This site on a bacterial acylneuraminate cytidylyltransferase poses a mixed chemical problem. An aromatic patch lies beside charges of both signs and exposed backbone, so a binder has to cover greasy surface while supplying partners for the polar groups it takes out of water.

The target sequence: MRIDAIVLARGGSKGIPNKNLEIVNGKPLIFWTIEQLKCCERINDIWVSSDSDEILDYSARHETQTIKRPGQLANDRASSESAWLHAVDYIEQSFQIKTNLIVAPQVTSPIRSNDDFTNAINHFLNEKADSLLSVMKLNDYFIWENKNSQFQPINYNFKNRALRQNIPHTYLENGSIYIFKTTILREHNNRLGGKITFYCMDKYKQFQIDETEDIKLCEAIMEKYQ

The starting nanobody: QVQLVESGGGSVQAGGSLRLSCAASGNTSSIYTMGWFRQGPGKEREGVASIQRISGRTYYTDSVKGRFTISQDNAKNTIYLQMNSLKPEDTAMYFCAGAREPSRHALRPEVYNYWGRGTQVTVSS

The predicted pose of the binder on its target:
Amino acid sequence: MRIDAIVLARGGSKGIPNKNLEIVNGKPLIFWTIEQLKCCERINDIWVSSDSDEILDYSARHETQTIKRPGQLANDRASSESAWLHAVDYIEQSFQIKTNLIVAPQVTSPIRSNDDFTNAINHFLNEKADSLLSVMKLNDYFIWENKNSQFQPINYNFKNRALRQNIPHTYLENGSIYIFKTTILREHNNRLGGKITFYCMDKYKQFQIDETEDIKLCEAIMEKYQ
Amino acid sequence: QVQLVESGGGSVQAGGSLRLSCAASGNTSSIYTMGWFRQGPGKEREGVASIQRISGRTYYTDSVKGRFTISQDNAKNTIYLQMNSLKPEDTAMYFCAGAREPSRHALRPEVYNYWGRGTQVTVSS
Repeated sequence: MRIDAIVLARGGSKGIPNKNLEIVNGKPLIFWTIEQLKCCERINDIWVSSDSDEILDYSARHETQTIKRPGQLANDRASSESAWLHAVDYIEQSFQIKTNLIVAPQVTSPIRSNDDFTNAINHFLNEKADSLLSVMKLNDYFIWENKNSQFQPINYNFKNRALRQNIPHTYLENGSIYIFKTTILREHNNRLGGKITFYCMDKYKQFQIDETEDIKLCEAIMEKYQ
Repeated sequence: QVQLVESGGGSVQAGGSLRLSCAASGNTSSIYTMGWFRQGPGKEREGVASIQRISGRTYYTDSVKGRFTISQDNAKNTIYLQMNSLKPEDTAMYFCAGAREPSRHALRPEVYNYWGRGTQVTVSS
């Protein structure tokens, strides 16, 4: 059974120019995801999909396979699923093989332990899952929504706070790790389907880099926990 | 059916050079990675260098980096191992191998499907 990691890393970005190559904690952002994937022995190969030759050249120098992504699959309107489908098609056609499990990490979530990919794969297999997402537990959070300019609670009754200890167990999808069967991606056009399971991660691992100010926050956390 | 035939082995003094060749024949379009492995007396087979046919990506074990160079001639379905600054510990039977699938574990013998018979390299002090 093949396990392939596919890292999506387009050249364009709005918040931080050239974000995937921006220096975070002394290394380009994409470096952290690539090195964490390398720590997982069960991953047969690591593929970087990008429209940017600069990102592909960097990735090739760091022991990954590269996939040139068409520009129409790398713009602001293209879904991640379309990029994964393109990558899986490329891998299977170019090498005359069948992919099985896809490990799909988010480059903008650089905060992971070296064992997180191994542990997520083992959990996926032990649960006999078809897809997996990484999450953070939200047990003690009071959640509100704004619906048509009306602010109302989602998960509790603020008029009777004595019931707050009965708040349902909830989870935040943090975007850091996805694992799915190729069949789920093809049949559902979605990273999630079939039997879905969660990989629970520590709260400090939820932070992402979207804007310049996020860099300093993530660096502080990485220095403390890495 | 794939056959791999090594050549270029022999004896050389320490500090010398040798160039190994491995010619592939048969259904060679099914091979995506080719590599060199070696086995010394009483030792397990170890990866030395490998090259992916399409991308040209190469892998080297640490003990040969800077001294050995793997290369390929895809028109001849042949790979080469240029071995410079040879040491007595490089003495081994050298095997050519081919793999049907890509893998980042390209120096591990278990990912290889086809094996040559080997060529002896002996480095005297």

All structures and outcomes here are computed predictions, with nothing measured in a lab. Numbering runs sequentially along each chain instead of following an antibody scheme.

The first mutant combines p.Gln52Arg in CDR2 with p.His105Phe in CDR3, and the short version is likely better binding. Position 52 trades a hydrogen bond to target Gln65 for a salt bridge with Asp45. Phe105 still rests against target Glu41 but cannot make histidine's hydrogen bonds to the backbone. Nearby, binder Arg57 shifts its backbone bonding from target Glu63 and Thr64 to Ala60, and binder Ser103 loses its bond to target Asn44. The new charge pair may outweigh those losses, and both replacements carry forward.

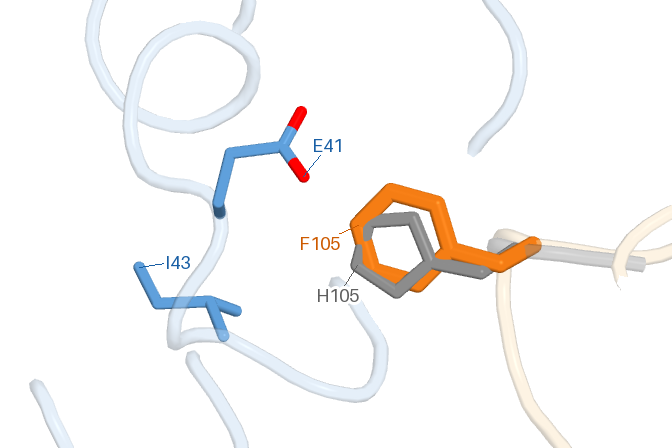
Here p.His105Phe appears with the old side chain gray, the new one orange, and target Glu41 and Ile43 blue. Dashes in these pictures mark polar contacts in a single prediction; the text counts only contacts that most of the models share.

The p.Arg57Gln and p.Pro102Gly mutant is likely to bind far less avidly than the best design so far. Binder Pro102 normally nestles against target Trp47, Phe95 and Ile97 while its backbone bonds to Arg2. Glycine plausibly sacrifices both packing and loop rigidity, and glutamine may not reach target Ala60, but no reliable pose emerges.

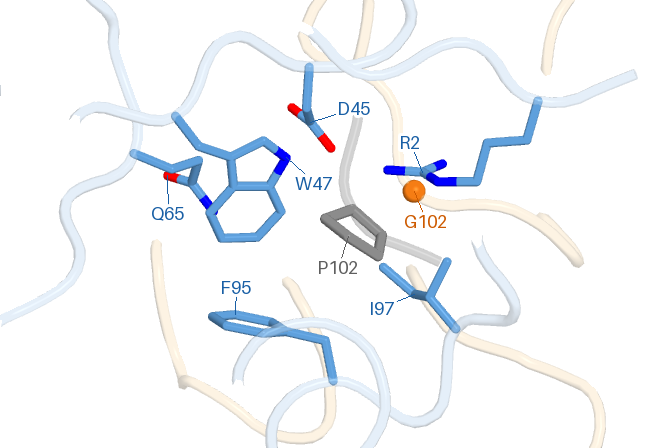
The p.Pro102Gly replacement beside target Arg2, Trp47, Phe95 and Ile97.

For p.Tyr32Thr in CDR1 with p.Pro102Leu, the computed verdict is strongly detrimental. Leucine keeps proline's partners, whereas threonine gives up tyrosine's packing against target Phe95 and only grazes Ile97. Binder Glu101 also leaves target Ile97, and fresh CDR2 packing apparently fails to compensate.

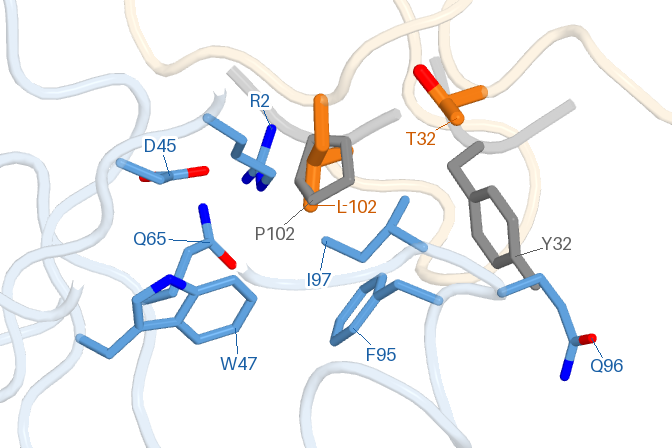
Both p.Pro102Leu and p.Tyr32Thr, with target Trp47, Phe95 and Ile97.

For this binder, p.Ser103Asp with p.Arg108Gln is predicted to hinder binding severely. The complex is too uncertain to read, but neutral glutamine cannot keep the salt bridge to target Glu41, and aspartate would put a negative charge near target Asp45.

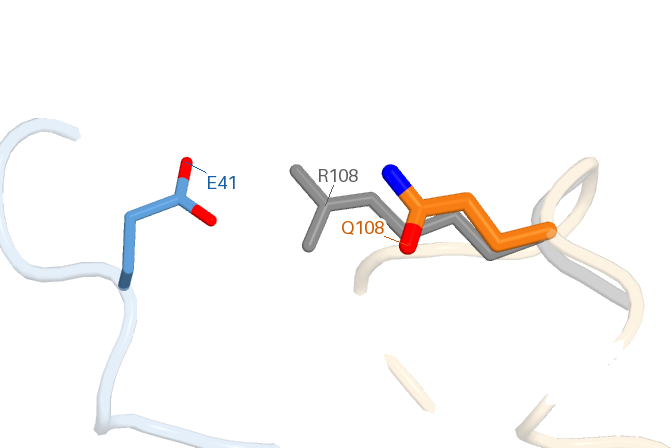
The p.Arg108Gln replacement overlaid on the earlier pose, near target Glu41.

If p.Arg57Tyr and p.Ser103Pro are introduced, the expected result is major impairment. No dependable pose shows why. Tyrosine may lose arginine's bond to target Ala60, while proline could distort CDR3 where serine only brushes target Asn44 and Asp45.

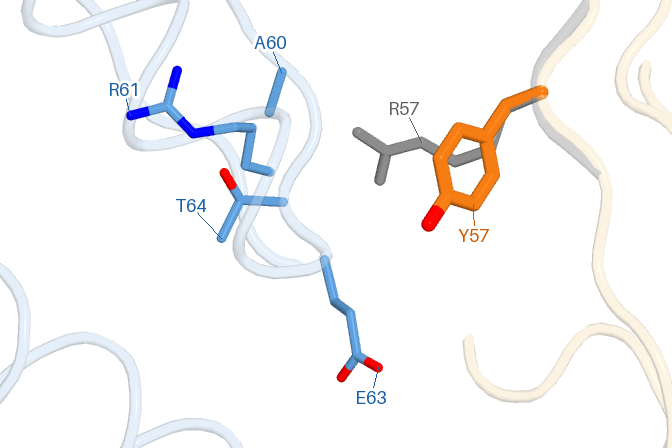
The p.Arg57Tyr replacement overlaid on the earlier pose, near target Ala60 and Arg61.

Modeled next is p.Arg52Lys with p.Pro102Ser, which appears to impair binding greatly. Lysine retains a positive charge for target Asp45, whereas serine offers the aromatic patch a hydroxyl in place of a ring. That makes serine the likelier culprit, though the binder's placement is unresolved.

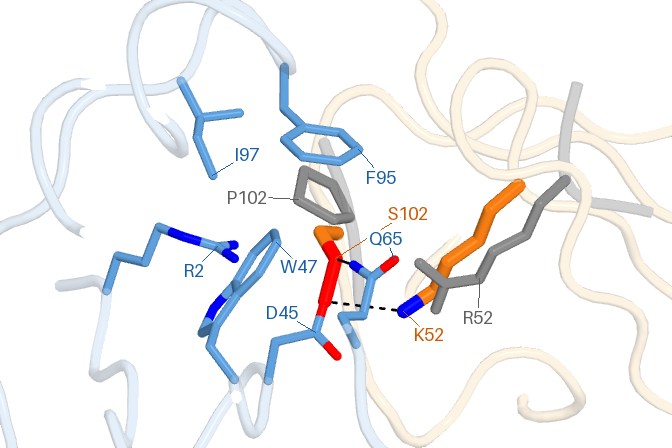
Both p.Pro102Ser and p.Arg52Lys, with target Asp45, Trp47 and Phe95.

The short version for p.Glu101Asp with p.Arg104Ile is likely much worse binding. Binder Arg104 normally hydrogen-bonds to the backbone of target Lys38, Cys40 and Ile43, which isoleucine's side chain cannot do. Binder Glu101 pairs with target Arg2, and aspartate may fall short. Without a trustworthy structure, both explanations are inferences.

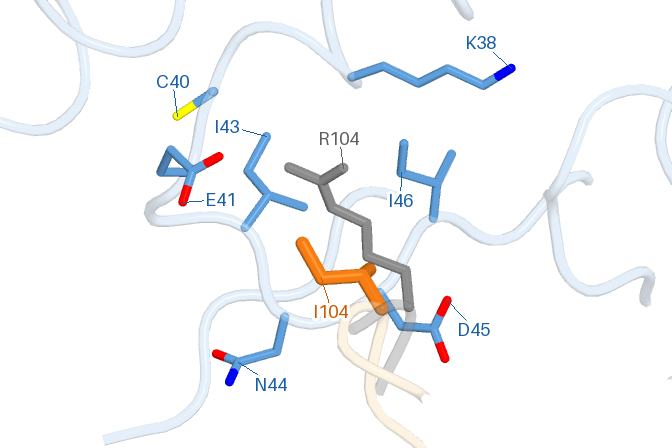
The p.Arg104Ile replacement overlaid on the earlier pose, among target Lys38, Cys40 and Ile43.

The p.Arg57Ser and p.Phe105Glu mutant is likely to bind far less avidly than the best design so far. Its geometry is uncertain, but serine seems too short to reach target Ala60, and glutamate would set a like charge against target Glu41.

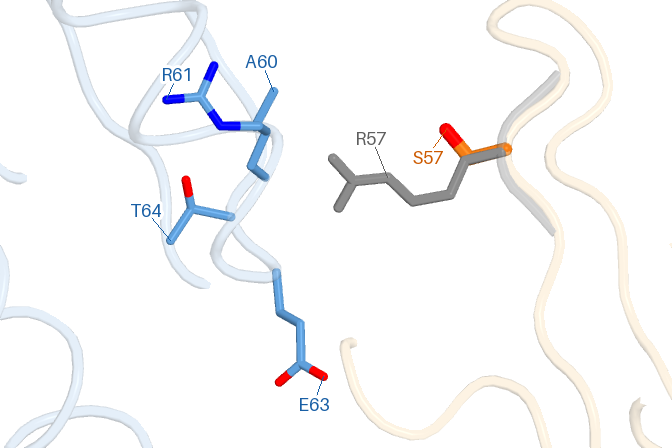
The p.Arg57Ser replacement overlaid on the earlier pose, near target Ala60 and Glu63.

On p.Arg57Trp with p.Arg104His, the predicted verdict is heavily detrimental. The model settles on no clear arrangement. Both replacements swap a long, flexible hydrogen-bond donor for a ring, which probably reaches the target's backbone carbonyls less well.

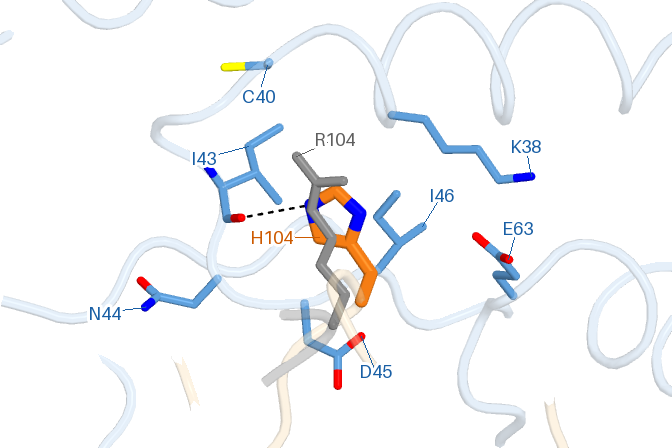
The p.Arg104His replacement among target Lys38, Cys40 and Ile43.

In this nanobody, p.Tyr32Asp with p.Pro102Ile is expected to hinder binding. Isoleucine keeps the backbone bond to target Arg2 and the packing against Trp47 and Phe95, but exchanges Ile97 for Gln65. Aspartate hardly reaches target Phe95, and its charge probably suits that surface poorly.

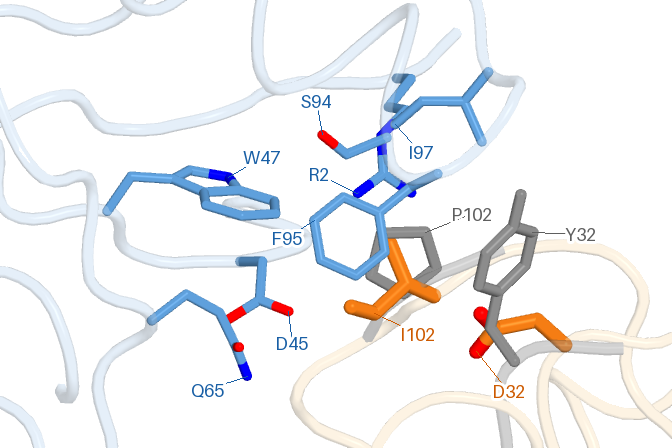
Both p.Pro102Ile and p.Tyr32Asp, with target Trp47, Gln65 and Phe95.

If p.Arg52Ser and p.Ser103Gly go in, the forecast is severe impairment. Serine cannot form arginine's salt bridge with target Asp45, and glycine may loosen CDR3, although there is no credible pose to check this against.

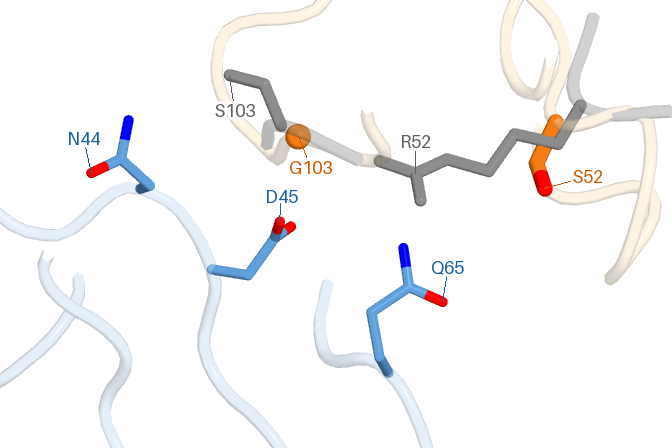
Both p.Ser103Gly and p.Arg52Ser, with target Asn44, Asp45 and Gln65.

The next case modeled is p.Glu101Trp with p.Phe105Asn, and it appears to weaken binding drastically. Tryptophan removes the charge that pairs with target Arg2, and asparagine offers less surface to target Glu41. Either could contribute, as the binding mode is undetermined.

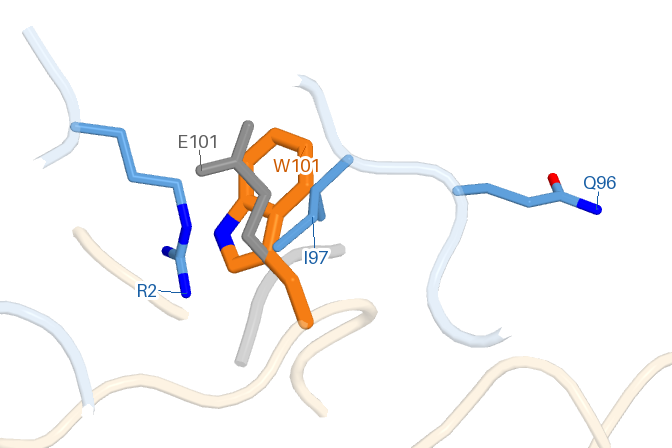
The p.Glu101Trp replacement beside target Arg2, Gln96 and Ile97.

For p.Tyr32Trp with p.Arg104Leu, the short answer is likely far worse binding. Leucine, like isoleucine, has no side-chain donors for the target backbone around Cys40. Extra bulk beside target Phe95 might also matter, but the predicted structure is too doubtful to say.

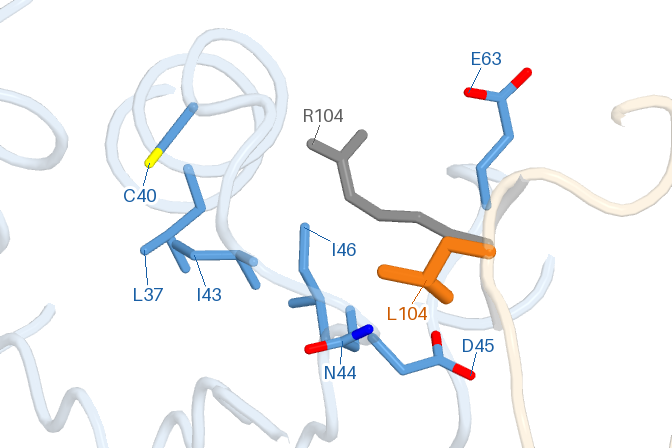
The p.Arg104Leu replacement overlaid on the earlier pose, among target Cys40, Ile43 and Asn44.

The p.Tyr32His and p.Arg52Lys mutant is likely to bind more avidly than the best design so far. Histidine stays against target Phe95 and adds a hydrogen bond to its backbone, while lysine loses the salt bridge and only skims target Asp45 and Gln65. The new bond may more than cover that loss. Both replacements carry forward, and lysine's presence here strengthens the earlier suspicion of p.Pro102Ser.

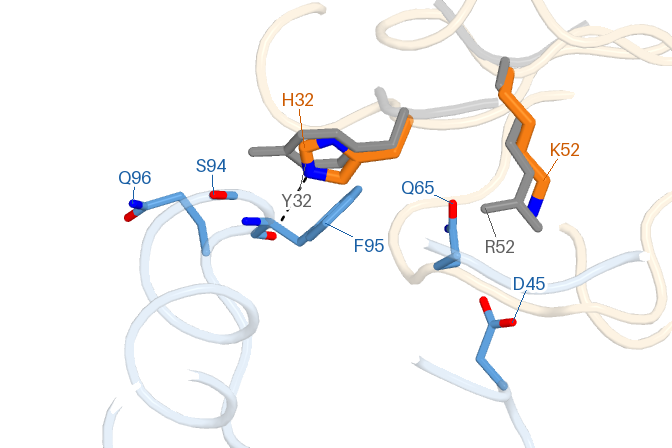
Both p.Tyr32His and p.Arg52Lys, with target Asp45, Gln65 and Phe95.

With p.Lys52Arg and p.Ile54Gln, the computed verdict is detrimental. Arginine regains the salt bridge to target Asp45 and hydrogen-bonds to Gln65, but glutamine largely gives up isoleucine's contact with target Phe95. Hydrophobic cover from CDR2 seems to matter more here than the added polar contacts.

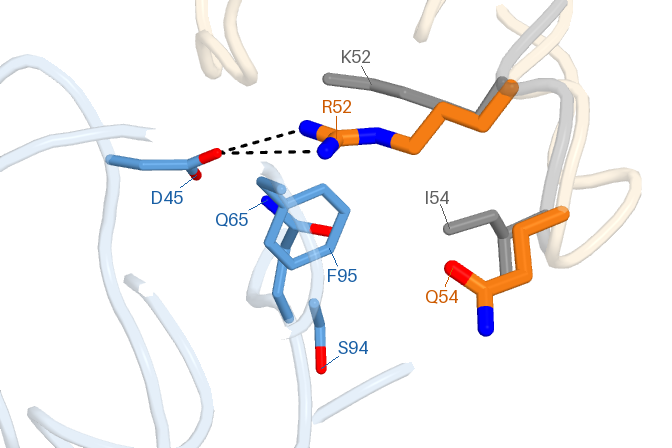
Both p.Lys52Arg and p.Ile54Gln, with target Asp45, Gln65 and Phe95.

For this binder, p.His32Trp with p.Glu101Tyr is predicted to hinder binding sharply. Tryptophan preserves histidine's contacts with target Phe95 and also meets Ser94. Tyrosine still touches target Ile97 but loses the salt bridge to Arg2, which looks the more probable cause.

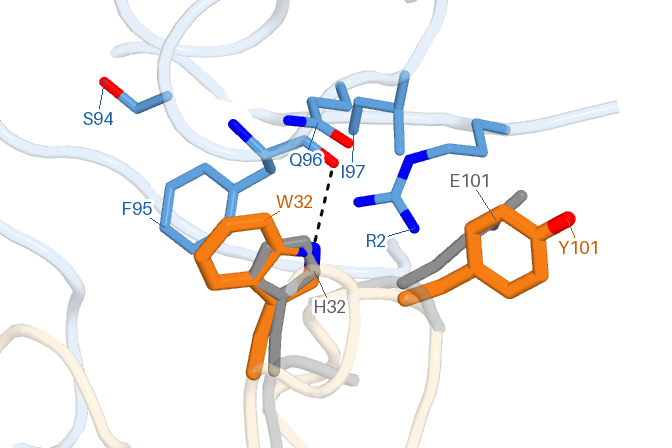
Both p.His32Trp and p.Glu101Tyr, with target Arg2, Phe95 and Ile97.

If p.His32Ser and p.Lys52Arg are introduced, the predicted verdict is improvement. Serine stays against target Phe95 without the backbone hydrogen bond, and arginine restores the salt bridge to target Asp45 while lying against Gln65. This time binder Ile54 remains, which may let the charge pair pay off. Both replacements are kept.

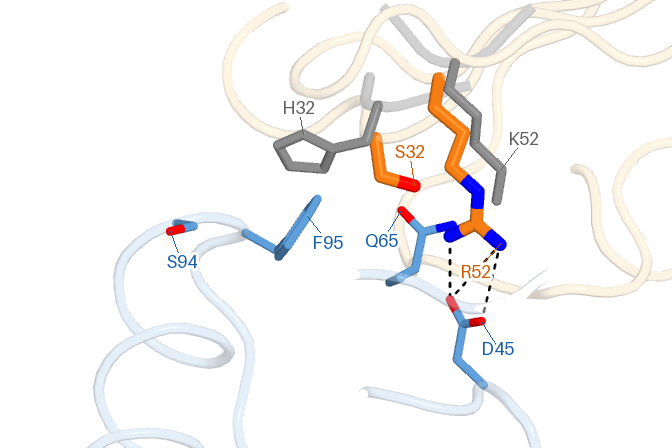
Both p.Lys52Arg and p.His32Ser, with target Asp45, Gln65 and Phe95.

That mutant is the best overall, with a confidently modeled interface and far better predicted binding than the start. It carries p.Tyr32Ser, p.Gln52Arg and p.His105Phe. Only Ser32 distinguishes it from the first mutant, so serine is favored over tyrosine in this setting, although the contacts do not explain why.

The final sequence: QVQLVESGGGSVQAGGSLRLSCAASGNTSSISTMGWFRQGPGKEREGVASIRRISGRTYYTDSVKGRFTISQDNAKNTIYLQMNSLKPEDTAMYFCAGAREPSRFALRPEVYNYWGRGTQVTVSS

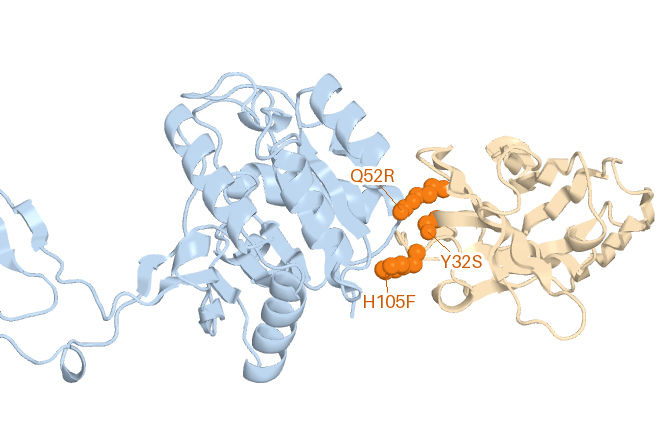
The final complex, with the target pale blue, the binder pale orange, and side chains changed from the start as orange spheres.

The predictions favor a binder anchored by CDR3, with Glu101 pairing with target Arg2, Pro102 fitting against target Trp47, Phe95 and Ile97, and Arg104 donating hydrogen bonds to the target backbone at Lys38, Cys40 and Ile43. The favored loop also keeps a small Ser103, plus Phe105 and Arg108 against target Glu41. In CDR2, they favor Arg52 facing target Asp45, hydrophobic Ile54 on target Phe95, and Arg57 reaching the backbone of target Ala60. Binder position 32 does well with serine or histidine touching target Phe95.

They argue against replacing the proline, removing the backbone-binding arginines or Glu101, making position 54 polar, and placing acids near target Glu41 or Asp45. Because replacements come in pairs, most of these single-position preferences remain inferences.